# Shaping a nanobody against cytochrome c oxidase subunit II

The target is subunit II of a bacterial cytochrome c oxidase, and the binder is a 112-residue nanobody.

Target sequence: MKRRAFLALLVASAAWADEPAPRVIPISARKFEFSPAELELKLGEPVVLELTTEDVHMGFDAPALGLHADILPGRVARVPFTPDKPGSFEFACDVFCGSGHEEMSGVIKVRS

Starting nanobody: EVQLVESGGGLVQAGGSLRLSCVASGITIGDNIMAWYRQPPGNERDWVATIYGDVTAYADSVKGRFTVSRDNAKNTLYLQMNSLEPEDTATYYCWDVTAKIWGQGTLVTVSS

Backbone model:
Amino acid sequence: MKRRAFLALLVASAAWADEPAPRVIPISARKFEFSPAELELKLGEPVVLELTTEDVHMGFDAPALGLHADILPGRVARVPFTPDKPGSFEFACDVFCGSGHEEMSGVIKVRS
Amino acid sequence: EVQLVESGGGLVQAGGSLRLSCVASGITIGDNIMAWYRQPPGNERDWVATIYGDVTAYADSVKGRFTVSRDNAKNTLYLQMNSLEPEDTATYYCWDVTAKIWGQGTLVTVSS
Repeated sequence: MKRRAFLALLVASAAWADEPAPRVIPISARKFEFSPAELELKLGEPVVLELTTEDVHMGFDAPALGLHADILPGRVARVPFTPDKPGSFEFACDVFCGSGHEEMSGVIKVRS
Repeated sequence: EVQLVESGGGLVQAGGSLRLSCVASGITIGDNIMAWYRQPPGNERDWVATIYGDVTAYADSVKGRFTVSRDNAKNTLYLQMNSLEPEDTATYYCWDVTAKIWGQGTLVTVSS
């Protein structure tokens, strides 16, 4: 006689961990700079980059950290990120924005 | 070979309308971020509009007059240009932001 055992699936209510909210770091882009152009983060520190543009469609690319966003006027691009290695990592605008485009960069410094 | 080919440019009187098309071949534009740029005579290329999923954004100079859209079944990006002004005279370029591919351009001349 086959009995179908009903596994009572205990839906454990995942209590939201009482972890602190990630640090929000606003970064503003305009022709031809990021502000701030230098960030200092701690290894393992959860952050959210809040990217805005003051003029045109801009890019944000930090390939060594695997970060990318397109920044559109009138919107906030939110990039959650937790640094997992120490060092200095460049970021740049990777969308054409004019003749100063190639010099539009910054650095993320992650300390242990 | 991957190509973006613009069409629909021409001579139009101020106040008139044009619809530009950008047909992609060798690549599917799908969910790619697509943009229109323009290069007025004697000037550098300027951002006009971006489409990103169901989100659109426009340069202030064209807002309310231009509409970007796409038809994924035709692998085509569009720019509807209404209430054209002489200042809109430029070569218009399609840009696949995701794939980093420019089109060849189509000339729009708006006469007073």

Residues are numbered sequentially along each chain, not by an antibody scheme. All structures, and all judgments of whether binding rises or falls, are computed rather than measured.

The starting design uses both its framework and its CDR loops. Framework residues Tyr37 and Trp102 meet the target's Phe96, Glu44 reaches its Gly98 and Ser99, and Trp47 covers its Val56, His57 and Pro73. In CDR1, Ile33 rests against the target's Asp70. In CDR2, Thr50 hydrogen-bonds to the target's His57, Tyr52 touches its Leu72 and Val55 its Arg75. In CDR3, Val97 leans on the target's His57, and Lys100 forms a salt bridge with its Asp94.

Each candidate is built on, and compared with, the reference: the leading design at that point.

## 1. I33K

Mutant I33K is predicted to be strongly affinity-reducing. The binder's Ile33 lies against the target's Asp70, so lysine might seem a natural charge partner. Yet no reliable complex emerges, perhaps because the long, charged side chain does not fit.

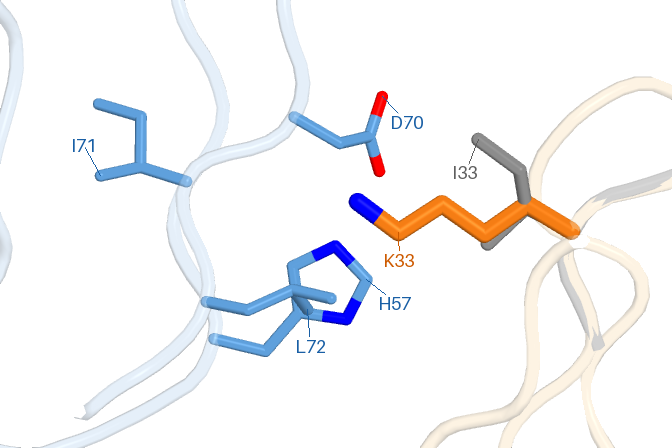
I33K laid onto the reference pose near target His57, Asp70 and Leu72, with the old side chain gray, the new one orange and target residues blue. These views use one predicted model apiece and draw its polar contacts as dashes; the text goes by what most predictions agree on, which may be fewer bonds.

## 2. I33V

Should I33V be made, recognition of the target is expected to improve. Valine keeps the contact with the target's Asp70 and is still branched near the backbone, but is one carbon smaller, which may ease a tight fit. This becomes the reference.

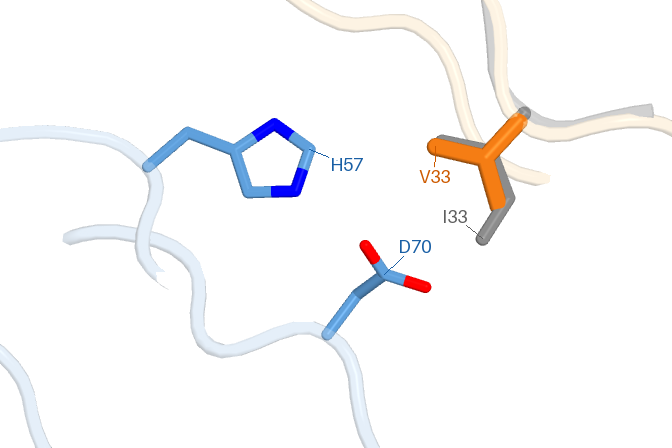
I33V beside target His57 and Asp70.

## 3. V55Y

The model suggests that V55Y leaves affinity far lower than before. The binder's Val55 touches the target's Arg75, and aromatic rings often pair well with arginine. Here, though, the placement is too uncertain for contacts to explain the loss.

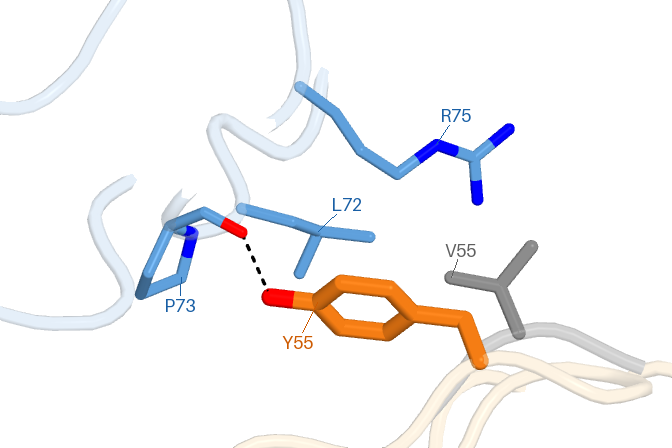
V55Y near target Leu72, Pro73 and Arg75.

## 4. A57V

With A57V, in CDR2, predicted affinity rises. Like alanine, valine touches the target's Leu72, but it offers more nonpolar surface and plausibly fills the space better. Elsewhere, the binder's Lys100 settles against the target's Asp94. Val57 is carried forward.

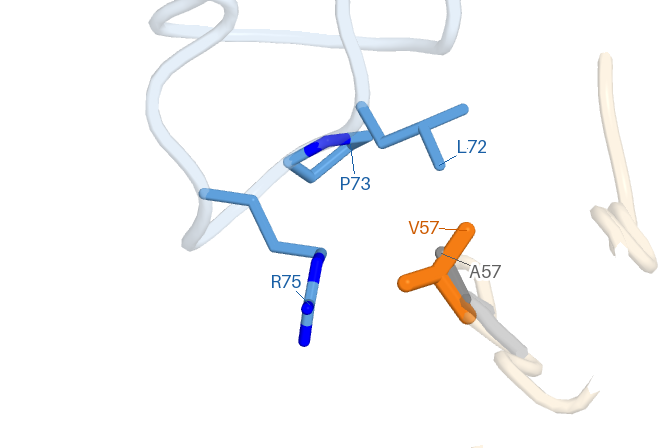
A57V near target Leu72, Pro73 and Arg75.

## 5. V33I + V55L

Our model estimates that V33I + V55L diminishes binding. Ile33 still meets the target's Asp70, and Leu55 reaches its Leu72 as well as Arg75, while the binder's Tyr52 loses touch with Asp70. Isoleucine has already trailed valine at 33, so leucine is not necessarily to blame.

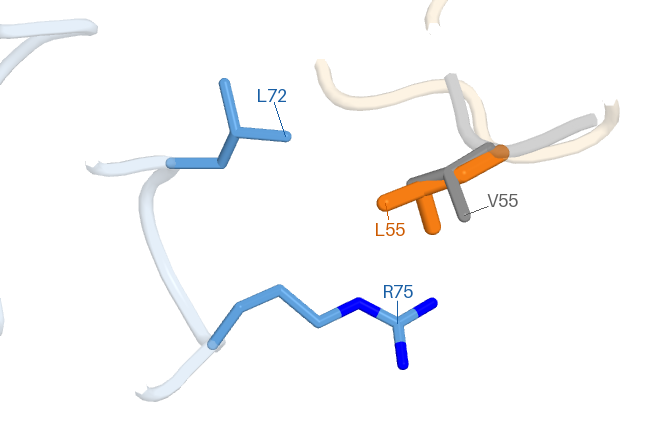
V55L beside target Leu72 and Arg75.

## 6. V57L

V57L is classified by the model as strongly affinity-reducing. The binder's Val57 sits against the target's Leu72, whereas the leucine variant cannot be placed with confidence. Leucine is also hydrophobic, so its extra reach and different branching are the likelier problem.

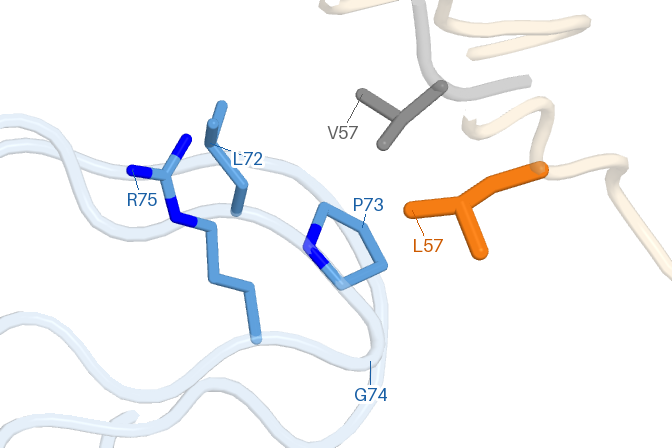
V57L near target Leu72, Pro73, Gly74 and Arg75.

## 7. Y52D + V97S

If Y52D + V97S is introduced, recognition should improve, according to the prediction. Asp52 keeps tyrosine's contact with the target's Leu72 but leaves its Asp70, sparing an encounter between like charges. Residue 97 trades contact with the target's His57 and Val95 for a hydrogen bond to Asp70, a good match for serine's hydroxyl.

The binder's Tyr37 also stops resting against the target's Phe96. This candidate cannot divide the credit between its mutations, and both enter the reference.

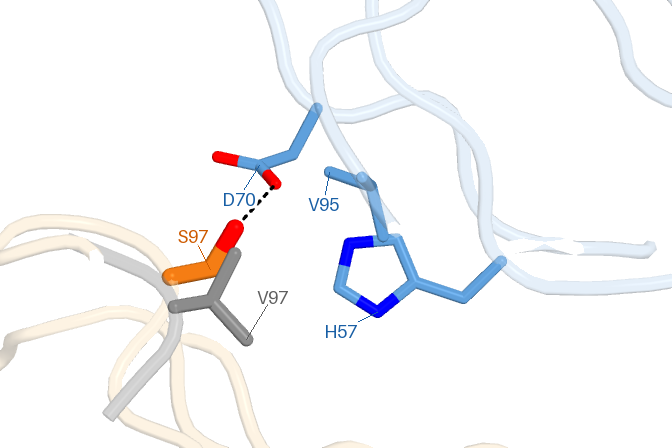
V97S among target His57, Asp70 and Val95.

## 8. V57W

Modelling suggests that V57W leaves affinity much lower. Where valine touches the target's Leu72, tryptophan also covers Pro73 and Arg75 and hydrogen-bonds to the Pro73 backbone. The binder's Asp52 gains a salt bridge to Arg75, but its Val55 loses that residue. The large ring may disrupt how CDR2 sits, despite the added contacts.

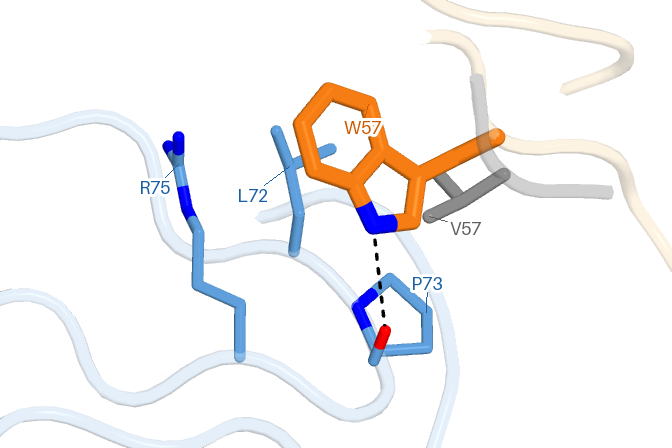
V57W against target Leu72, Pro73 and Arg75.

## 9. V33K

With V33K, computed affinity falls sharply. Valine's contact with the target's Asp70 gives way to a complex with no dependable arrangement. Lysine has now fared badly here in two backgrounds, suggesting that fit outweighs the nearby opposite charge.

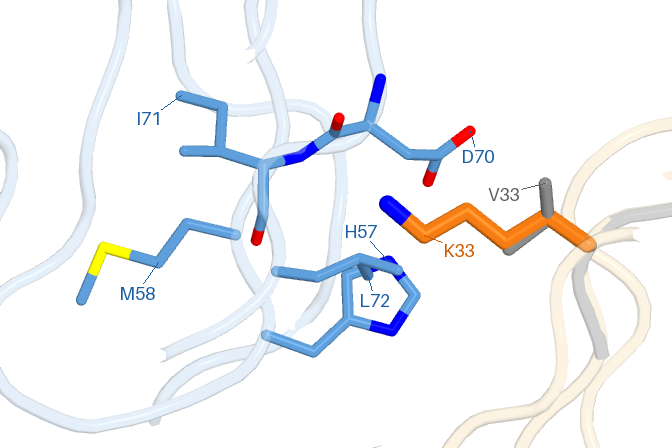
V33K laid onto the reference pose near target His57, Asp70 and Leu72.

## 10. V55Y

We estimate from the model that V55Y boosts binding on the current reference. Valine touches only the target's Arg75, while tyrosine adds Leu72 and hydrogen-bonds to the Pro73 backbone. The binder's Asp52 and Val57 both leave Leu72, the former to form a salt bridge with Arg75 and the latter to touch Pro73. Its Glu44 loses the target's Gly98.

Since candidate 3 tried this mutation, the binder has acquired A57V, Y52D and V97S. Removing the nearby Tyr52 may have made room for a ring at 55, though that is not tested alone. Tyr55 joins the reference.

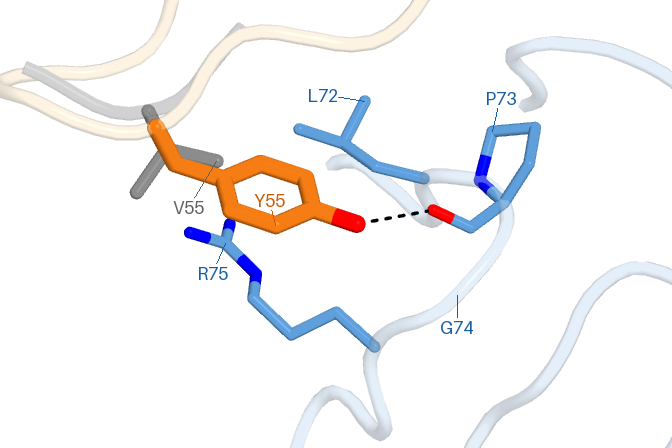
V55Y against target Leu72, Pro73, Gly74 and Arg75.

## 11. V57Y

The computed classification for V57Y is strongly affinity-reducing. Residue 57 moves from the target's Pro73 to its Leu72 and Arg75, and the binder's Tyr55 loses both Leu72 and its hydrogen bond to Pro73. The tyrosines appear to compete for one patch. A new contact between binder Trp95 and target Val95 does not compensate.

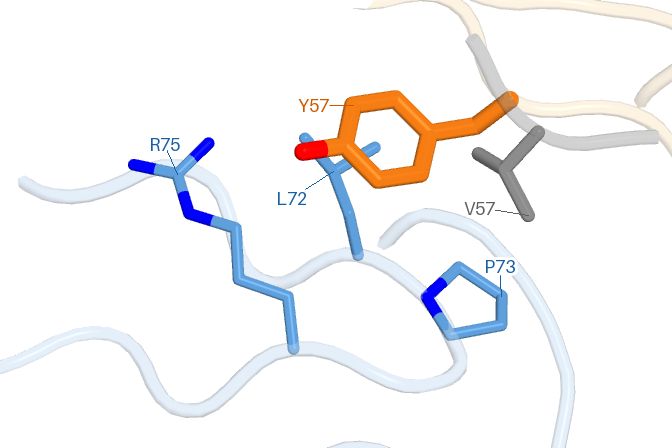
V57Y near target Leu72, Pro73 and Arg75.

## 12. S97V

Should S97V be made, predicted recognition deteriorates. Valine returns to the target's His57 but cannot supply serine's hydrogen bond to Asp70, and the binder's Trp102 loses the target's Phe96. This isolates half of candidate 7 and supports a contribution from Ser97 itself.

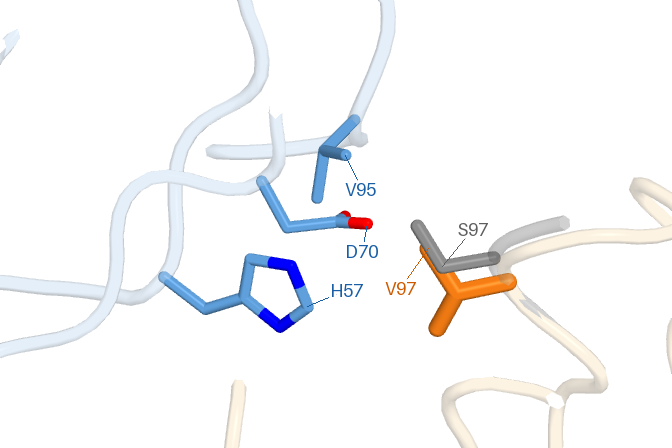
S97V among target His57, Asp70 and Val95.

## 13. S97W

The model puts affinity far lower with S97W. Tryptophan touches the target's His57 and Val95 and hydrogen-bonds to His57, but gives up the bond to Asp70. Both replacements for serine lose that bond, and tryptophan's bulk probably adds to the cost.

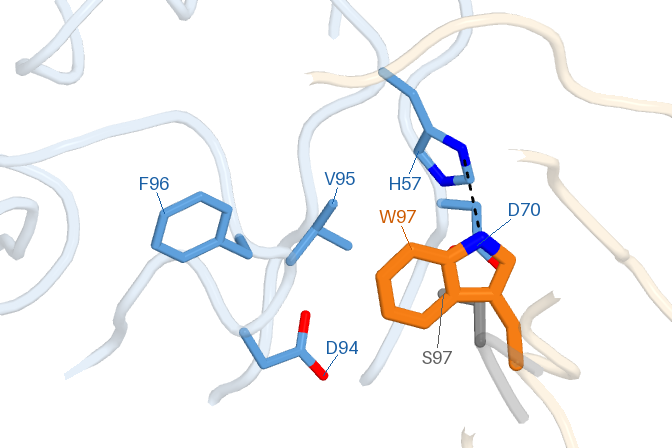
S97W near target His57, Asp70, Val95 and Phe96.

## 14. T50H + Y55Q

With T50H + Y55Q, modelled affinity drops steeply. In the reference, Thr50 hydrogen-bonds to the target's His57 and touches Leu72, while Tyr55 spans its Leu72, Pro73 and Arg75. Histidine is bulkier than threonine and glutamine lacks tyrosine's ring. No trustworthy structure results, and either mutation could be responsible.

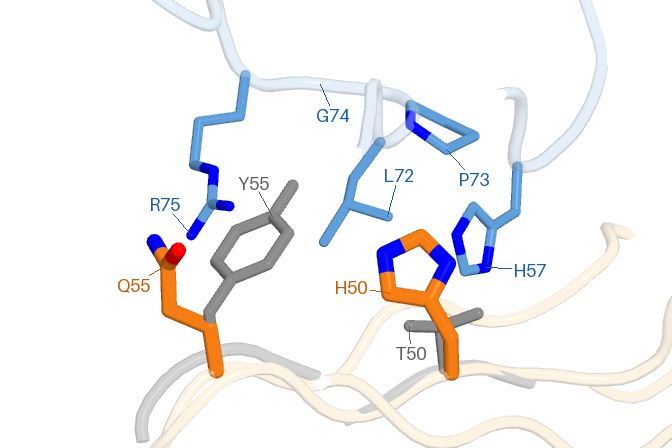
T50H + Y55Q laid onto the reference pose near target His57, Leu72, Pro73 and Arg75.

## 15. V33L

Our model estimates that V33L greatly diminishes binding. Leucine extends beyond the target's Asp70 to His57 and Leu72, and the binder's Glu44 regains the target's Gly98. The longer side chain may crowd the surface that the binder's Thr50 already uses.

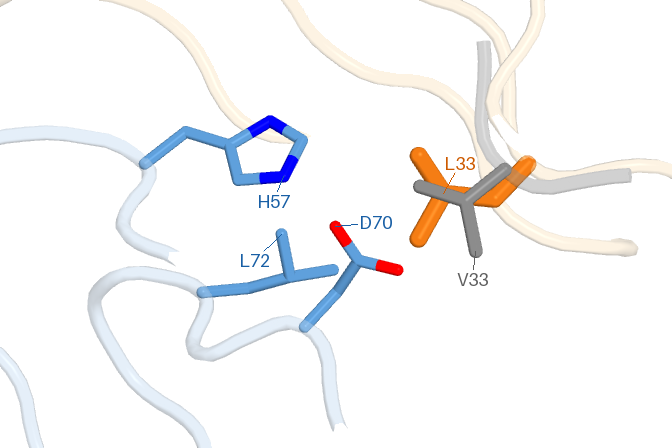
V33L against target His57, Asp70 and Leu72.

## 16. V57A + S97V

Mutant V57A + S97V is predicted to be affinity-reducing. Ala57 only grazes the target's Leu72 and Pro73, and Val97 again swaps the Asp70 hydrogen bond for contact with His57. The binder's Tyr55 gains hydrogen bonds to the backbone of target Gly74 and Arg75, but its Arg45 and Trp102 lose the target's Phe96. S97V is unfavorable alone, so alanine's share is unclear.

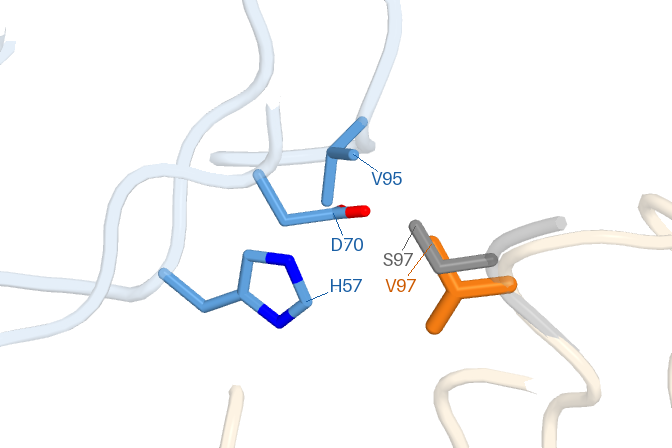
S97V beside target His57, Asp70 and Val95.

## What the target wants

The best design is candidate 10, which carries I33V + Y52D + V55Y + A57V + V97S. It is predicted to bind far better than the start, through a confidently modelled interface.

Final nanobody: EVQLVESGGGLVQAGGSLRLSCVASGITIGDNVMAWYRQPPGNERDWVATIDGDYTVYADSVKGRFTVSRDNAKNTLYLQMNSLEPEDTATYYCWDSTAKIWGQGTLVTVSS

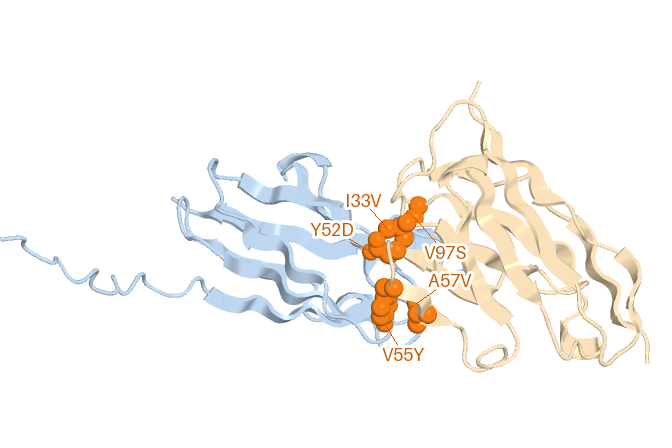
The final complex, with the target pale blue, the binder pale orange and side chains that differ from the start as orange spheres.

Around the target's Asp70, the predictions favor small binder residues: valine at 33 for a close fit and serine at 97 for a hydrogen bond. Along the target's loop from Leu72 to Arg75, they favor tyrosine at 55, flanked by a compact valine at 57 and an aspartate at 52 that pairs with Arg75. That tyrosine helps only in the later background, so the three are best treated as a set.

The rest of the modelled interface comes from residues never tested individually. The binder's Trp47 and Thr50 hold the target's His57, its Tyr37, Arg45 and Trp102 engage Phe96, its Glu44 bonds to Ser99, and its Lys100 pairs with Asp94.

The predictions disfavor lysine or leucine at binder position 33, anything larger than valine at 57, and hydrophobic replacements for Ser97. On this surface, they reward side chains that fit alongside their neighbors more than those that simply touch more of the target.